# A helical minibinder against a PKD domain-containing protein

The starting design is an 80-residue minibinder with four helices, and it has no well-defined position on its target, a PKD domain-containing protein from Promicromonosporaceae. Structures and binding changes are all computed, reflecting how a structure prediction model rates each variant's interface, and nothing here is measured.

Target sequence: MAHEGIECDADQEVQGALFEQQRSGDTWTVPRVVEEESCLDPTAPSQDQEQQERRQVDIPAAAARAFRNMTIEPSSLAVQPPDGWTLVNLDTIAYAEDEPRMVDTTLFGVPVSIRAVPDTYTWNWGDGTSATGPDPGGPYPDHTVAHAYLAPGKATITLTTTWRGQFRLPGDQIWRDVAGQATTVTQSPPIEIREARTRLVEDLSR

Starting design: MENFEEIEKLVDEMFKKLRRLWVENKEEFEKKIFEFLEKNPELIEKVYQKLAERVYKEGSFADADILADIKEVYEKFLEQ

The predicted pose of the binder on its target:
Amino acid sequence: MAHEGIECDADQEVQGALFEQQRSGDTWTVPRVVEEESCLDPTAPSQDQEQQERRQVDIPAAAARAFRNMTIEPSSLAVQPPDGWTLVNLDTIAYAEDEPRMVDTTLFGVPVSIRAVPDTYTWNWGDGTSATGPDPGGPYPDHTVAHAYLAPGKATITLTTTWRGQFRLPGDQIWRDVAGQATTVTQSPPIEIREARTRLVEDLSR
Amino acid sequence: MENFEEIEKLVDEMFKKLRRLWVENKEEFEKKIFEFLEKNPELIEKVYQKLAERVYKEGSFADADILADIKEVYEKFLEQ
Repeated sequence: MAHEGIECDADQEVQGALFEQQRSGDTWTVPRVVEEESCLDPTAPSQDQEQQERRQVDIPAAAARAFRNMTIEPSSLAVQPPDGWTLVNLDTIAYAEDEPRMVDTTLFGVPVSIRAVPDTYTWNWGDGTSATGPDPGGPYPDHTVAHAYLAPGKATITLTTTWRGQFRLPGDQIWRDVAGQATTVTQSPPIEIREARTRLVEDLSR
Repeated sequence: MENFEEIEKLVDEMFKKLRRLWVENKEEFEKKIFEFLEKNPELIEKVYQKLAERVYKEGSFADADILADIKEVYEKFLEQ
């Protein structure tokens, strides 16, 4: 085994990347990672001997707070067939078409991008059943999320989306995860569930 | 490849004939669909696709009943 990840004291320490800024005149540089995995004790005294010219910054914690304060536009929710009806035993298609939600902020003197990305979807079909997973679905014919109702009536589809947060520093190509989750809820209009087949009397004349 | 517009027009005309048969004699409709699949299996997929587009994208309620029946016949054909 080459190297394993570090193990932190779960009661006292939080695992995170260690970032450092340098003084540049009256401002500070874009933070850079000095250690990808470290155990951070938020209560420990500072041990930095060069505090005037360099400082440690807790970018992950600040980004997590920015994510928690973010207003997230709920998922789109599309249903097919589109006009507020479906049939008993016909696959009713549901899907979301979400882009990441974005906010730009300033942390420790530099611009930081924060985004919320969908993590899981819970489809409550309005008939006592539900499905949960990472798949946003898609429209016919490439749909991957569908439900067949077994009785006529009415239903409302409720989509609950769980979002995870990420941040990116200037010049970085990667997004780093932040702690925490957010949840949004979207409802379809009421859907009428009609019977697909004539029971007895299909009017052939007239 | 085939002329897509010409194929769609042919499928639309076939659908009108099949729709009338479906209303008038459902057993004969199912028999005709099965015979058609034996002779021209590639075309039934296009009929199904056309009906499904009308139901799912355009909201055609009238076509939804026929779509369900064609799906059942097609699934039976695949299971033989």

Each mutant is built on, and compared with, the template, meaning the most favorably predicted design up to that point. Substitutions always refer to the binder.

## Helix 3, helix 4 and the loop between them

S60W, in the loop, leaves predicted affinity about the same. The tryptophan grazes target W85, but so marginal a contact seems to offer little, and it is not kept.

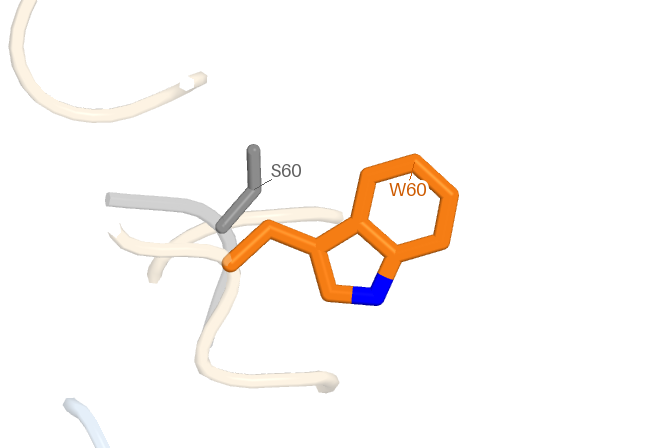
S60W, with no target residue near enough to draw; in the close-ups, old side chains are gray, new ones orange and target residues blue. Here and below, any dashes link polar atoms that lie close in one sampled model; the discussion ignores those that don't recur across predictions.

Y56H/A68V, spanning helices 3 and 4, is also predicted to bind about as well as the template. The binder still has no settled position, so neither substitution can be assigned a contact. Neither is retained.

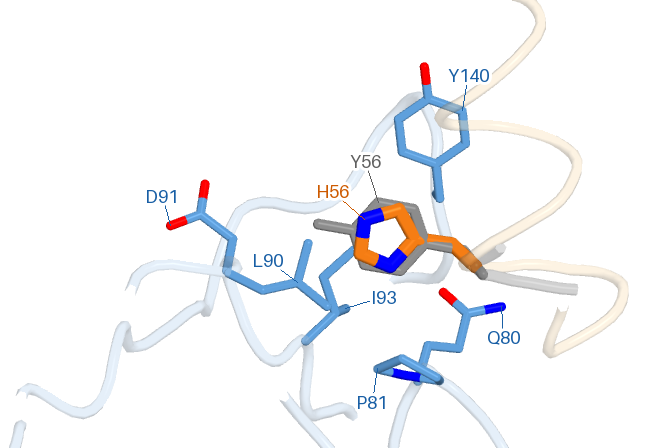
Y56H with target Q80, P81, L90, D91, I93 and Y140.

Y56P is predicted to impair binding. There is no reliable interface to inspect, though proline lacks a backbone NH and may disturb helix 3.

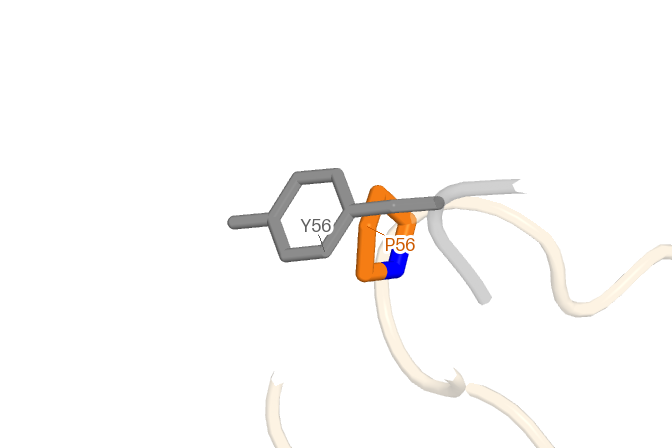
Y56P, with the old binder overlaid on the new pose and no target residue within drawing range.

With Y56D, predicted affinity decreases. A short carboxylate replaces a broad aromatic ring, and the placement stays uncertain.

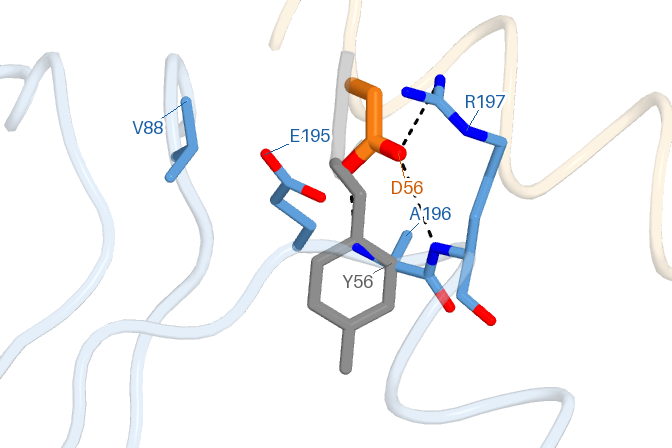
Y56D near target V88, E195, A196 and R197, with the old binder overlaid on the new pose.

Y56K is predicted to bind more weakly too, again without a dependable pose. Since both charges fare poorly, the sign of the charge is unlikely to be the issue.

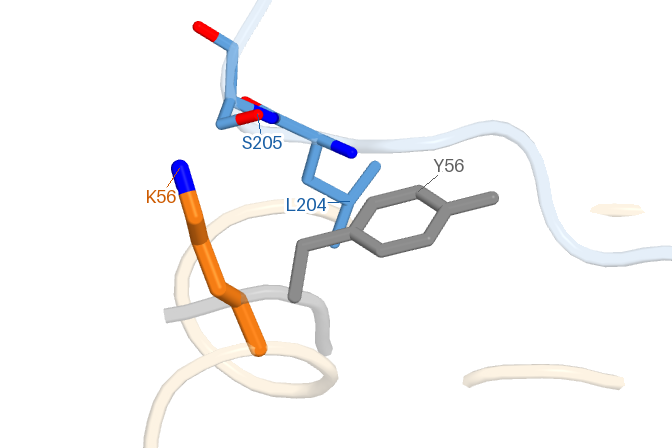
Y56K near target L204 and S205, with the old binder overlaid on the new pose.

G59I, back in the loop, lowers predicted affinity. No trustworthy contacts explain this, but a β-branched residue may resist a turn that glycine makes easily.

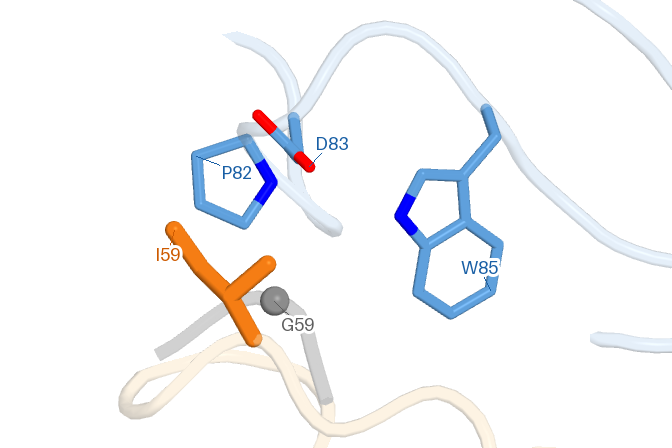
G59I with target P82, D83 and W85.

Y56A is predicted to weaken binding. Cutting the side chain back to a methyl group removes the ring and leaves the docking unresolved.

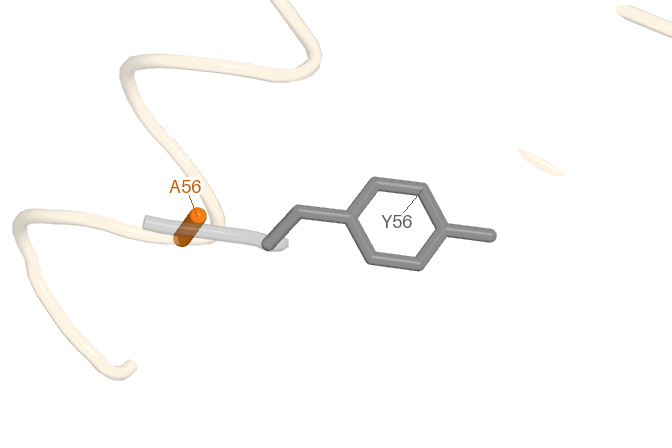
Y56A, with the old binder overlaid on the new pose and no target residue close enough to show.

For Y56L, predicted affinity also decreases, and the pose remains ambiguous. Only histidine, tested alongside A68V, has matched tyrosine here, so I infer that an aromatic ring matters more than hydrophobicity alone. The starting design is still the template.

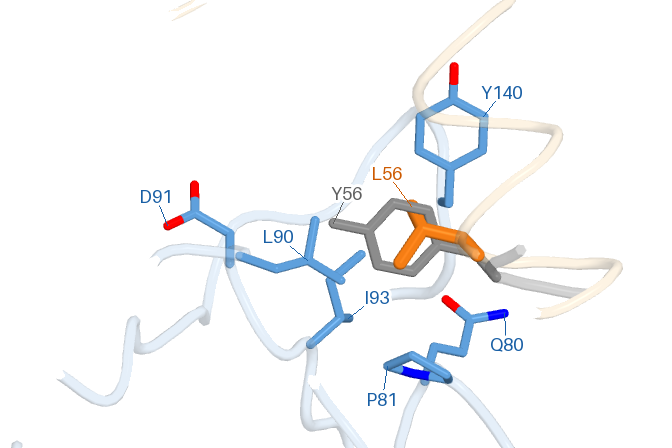
Y56L with target Q80, P81, L90, D91, I93 and Y140.

## Helices 1 and 3

V23E/A52L is predicted to bind far more tightly and becomes the template. The binder now has a defined position, in which L52 on helix 3 brushes target L90 and Y140, while E23 on helix 1 makes no consistent target contact. Leucine could reach a nonpolar surface that alanine cannot, but such light contact hardly explains so large a change, and neither substitution is tested alone.

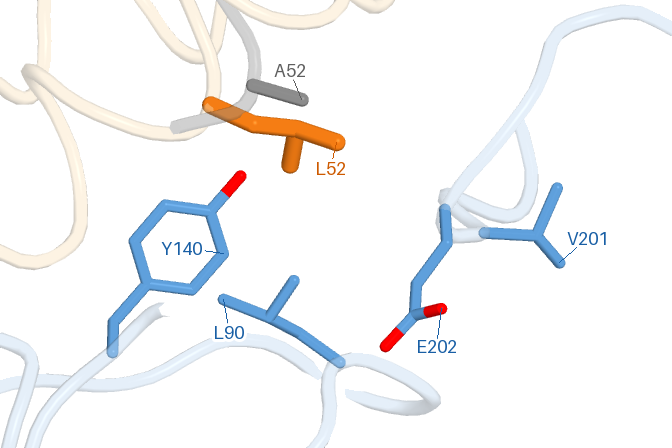
A52L with target L90, Y140, V201 and E202, the old binder overlaid on the new pose.

## Helix 4 at target W85 and R194

F61E is predicted to improve binding and is carried forward. The phenylalanine lies against target W85 and R194; glutamate keeps both contacts and adds a salt bridge to R194. Its methylenes can apparently rest on the tryptophan while its carboxylate meets the arginine.

The pose also shifts, bringing binder W22 and K26 against target R199, and binder F29 against target L200. Binder G59 gives up a backbone hydrogen bond to W85, and binder E72 its salt bridge to target R197. The gain may therefore owe something to the rearrangement as well as to the new charge pair.

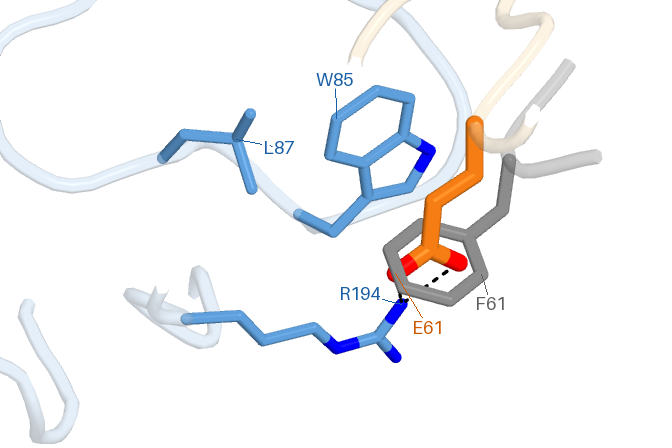
F61E with target W85, L87 and R194.

F29Y/E61R is predicted to bind more weakly, so the template stands. R61 still touches target W85 and R194, but puts a positive charge where the salt bridge was. On helix 2, Y29 loses the phenylalanine's contact with target L200. As the pose moves, binder F34 meets target R199, binder W22 and K26 leave it, and binder Q49 loses its hydrogen bond to target Y140. Charge repulsion is a plausible cause, but cannot be separated from the effect of Y29.

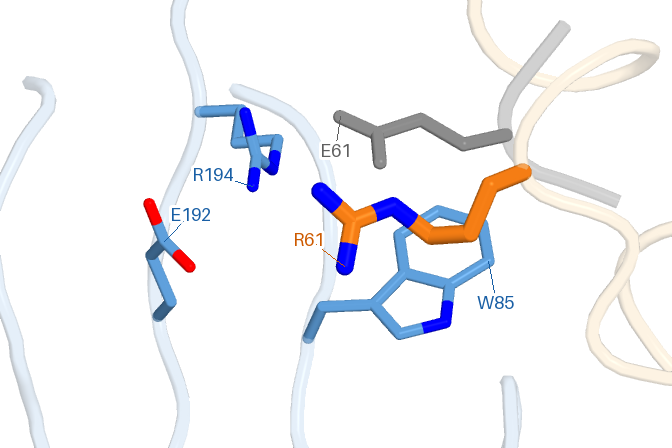
E61R with target W85, E192 and R194.

## Helix 3 at target P81 and Y140

V55Y decreases predicted affinity and is dropped. Valine sits against target P81; tyrosine keeps that contact, extends to W85, L87 and L90, and hydrogen-bonds to T86 and the L87 backbone. Binder K71 also reaches L90. Elsewhere, however, binder W22, F29 and K57 come away from target R199, L200 and Y140, respectively. The bulky ring may earn its local contacts at the expense of the wider fit.

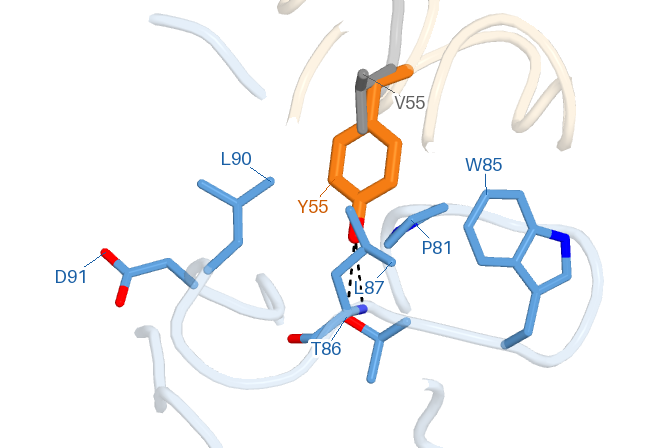
V55Y with target P81, W85, T86, L87, L90 and D91.

Q49L is predicted to impair binding and is not kept either. Glutamine hydrogen-bonds to target Y140, with the backbone taking part too, whereas leucine only skims that residue. Binder E72 and V73 also lose contact with target L200. This edge of the interface seems to need a polar partner, which leucine cannot supply.

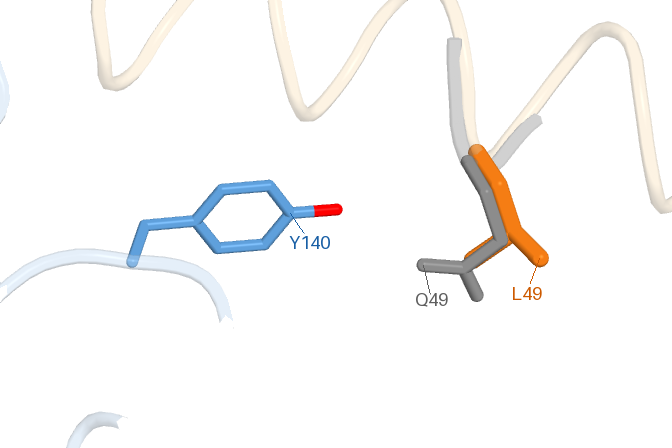
Q49L with target Y140.

## Helices 2 and 4 along target R197 to L200

With K26P, predicted affinity increases, and this mutant becomes the template. Lysine lies against target R199, placing like charges close together. Proline keeps the contact without the charge, and binder D65 gains a salt bridge to target R194. Relief of repulsion is the simplest reading, though proline may also suit this position near the start of helix 2, where the backbone NH is less needed.

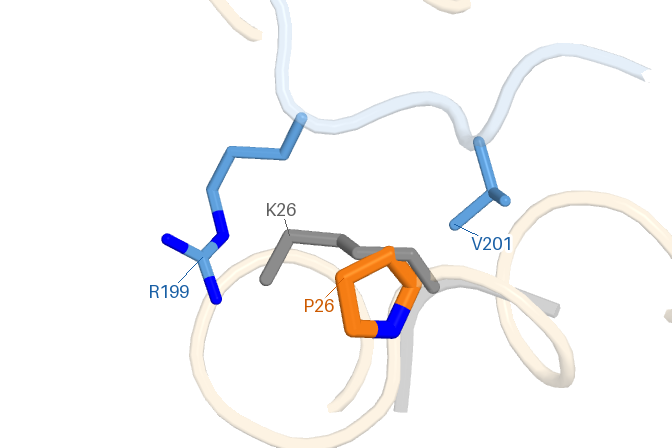
K26P with target R199 and V201.

D69E, on helix 4, is predicted to bind more weakly and is discarded. Aspartate contacts target T198 and L200 and hydrogen-bonds to T198 and the R199 backbone. Glutamate still touches L200 and bonds to the backbone of both R199 and L200, but lets go of T198. Binder Y56 gains contact with target L90, while the F29 contact with L200 and the D65 salt bridge to R194 disappear. The charge is unchanged, so the extra methylene probably spoils the spacing.

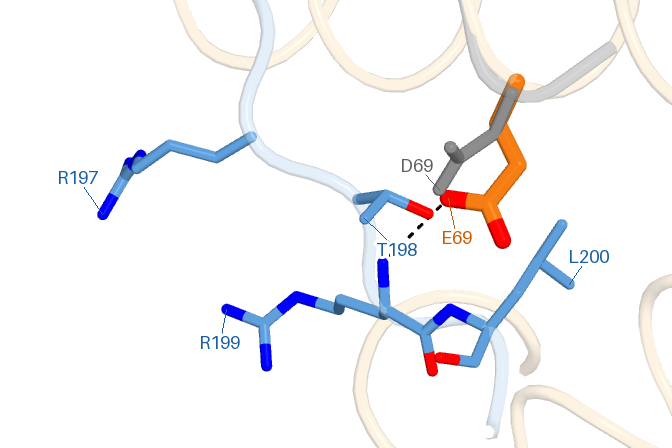
D69E with target R197, T198, R199 and L200.

K32V/D65N makes little difference to predicted binding, and the template is retained. Position 32, on helix 2, has no persistent target contact as either residue. N65 loses the salt bridge to target R194 but, like aspartate, lies against R197 and hydrogen-bonds to its backbone. That suggests this salt bridge is dispensable, unless K32V masks a cost.

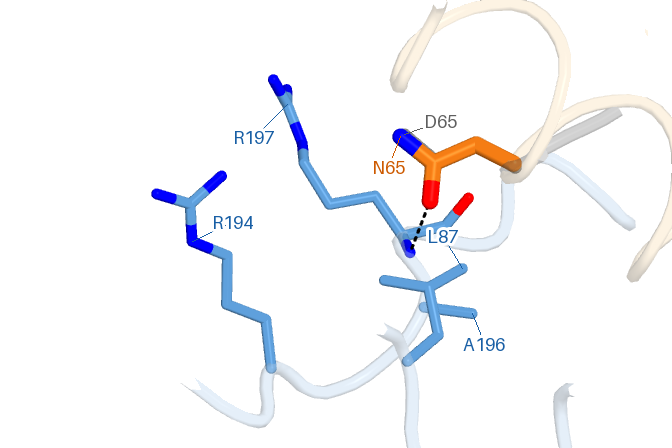
D65N with target L87, R194, A196 and R197.

## The interface as a whole

The best design carries V23E/K26P/A52L/F61E. It is predicted to bind far more tightly than the starting design, with a confidently modelled interface.

Final design: MENFEEIEKLVDEMFKKLRRLWEENPEEFEKKIFEFLEKNPELIEKVYQKLLERVYKEGSEADADILADIKEVYEKFLEQ

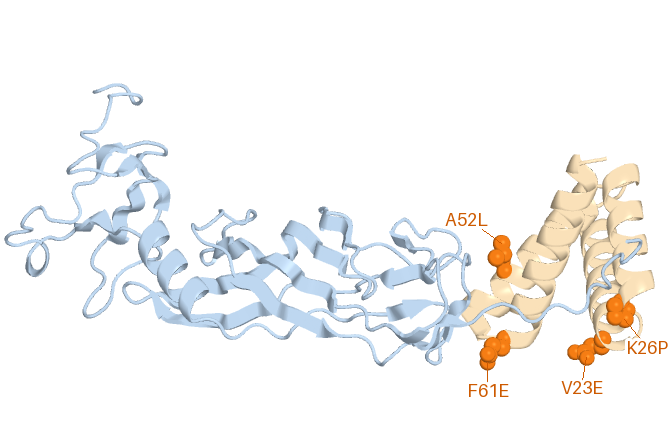
The final complex, with the target pale blue, the binder pale orange and the side chains that differ from the start as orange spheres.

The predictions favor a binder that engages several neighboring patches at once. On helix 3, Y56 lies across target Q80, P81, D91, I93 and Y140 and hydrogen-bonds to the D91 backbone, consistent with the earlier preference for an aromatic ring. Compact V55 suits P81, while Y140 is met by nonpolar L52, the K57 side chain and a hydrogen bond from Q49.

On helix 4, the predictions favor an acid at 61, against target W85 and R194, with small A64 beside W85 and L87. Position 65 appears to accept aspartate or asparagine for bonding to the R197 backbone, whereas 69 prefers the short reach of aspartate toward T198 and the R199 backbone. Target R199 is met by binder W22 and uncharged P26, with backbone hydrogen bonds from residues 22 and 23. Binder F29, E30, E72 and V73 surround target L200.

The predictions argue against positive charge facing R199 and probably R194, nonaromatic residues at 56, isoleucine for G59, leucine for Q49, and extra bulk at 55 or length at 69. A side chain that adds contacts locally can still lower predicted affinity when the rest of the interface loosens.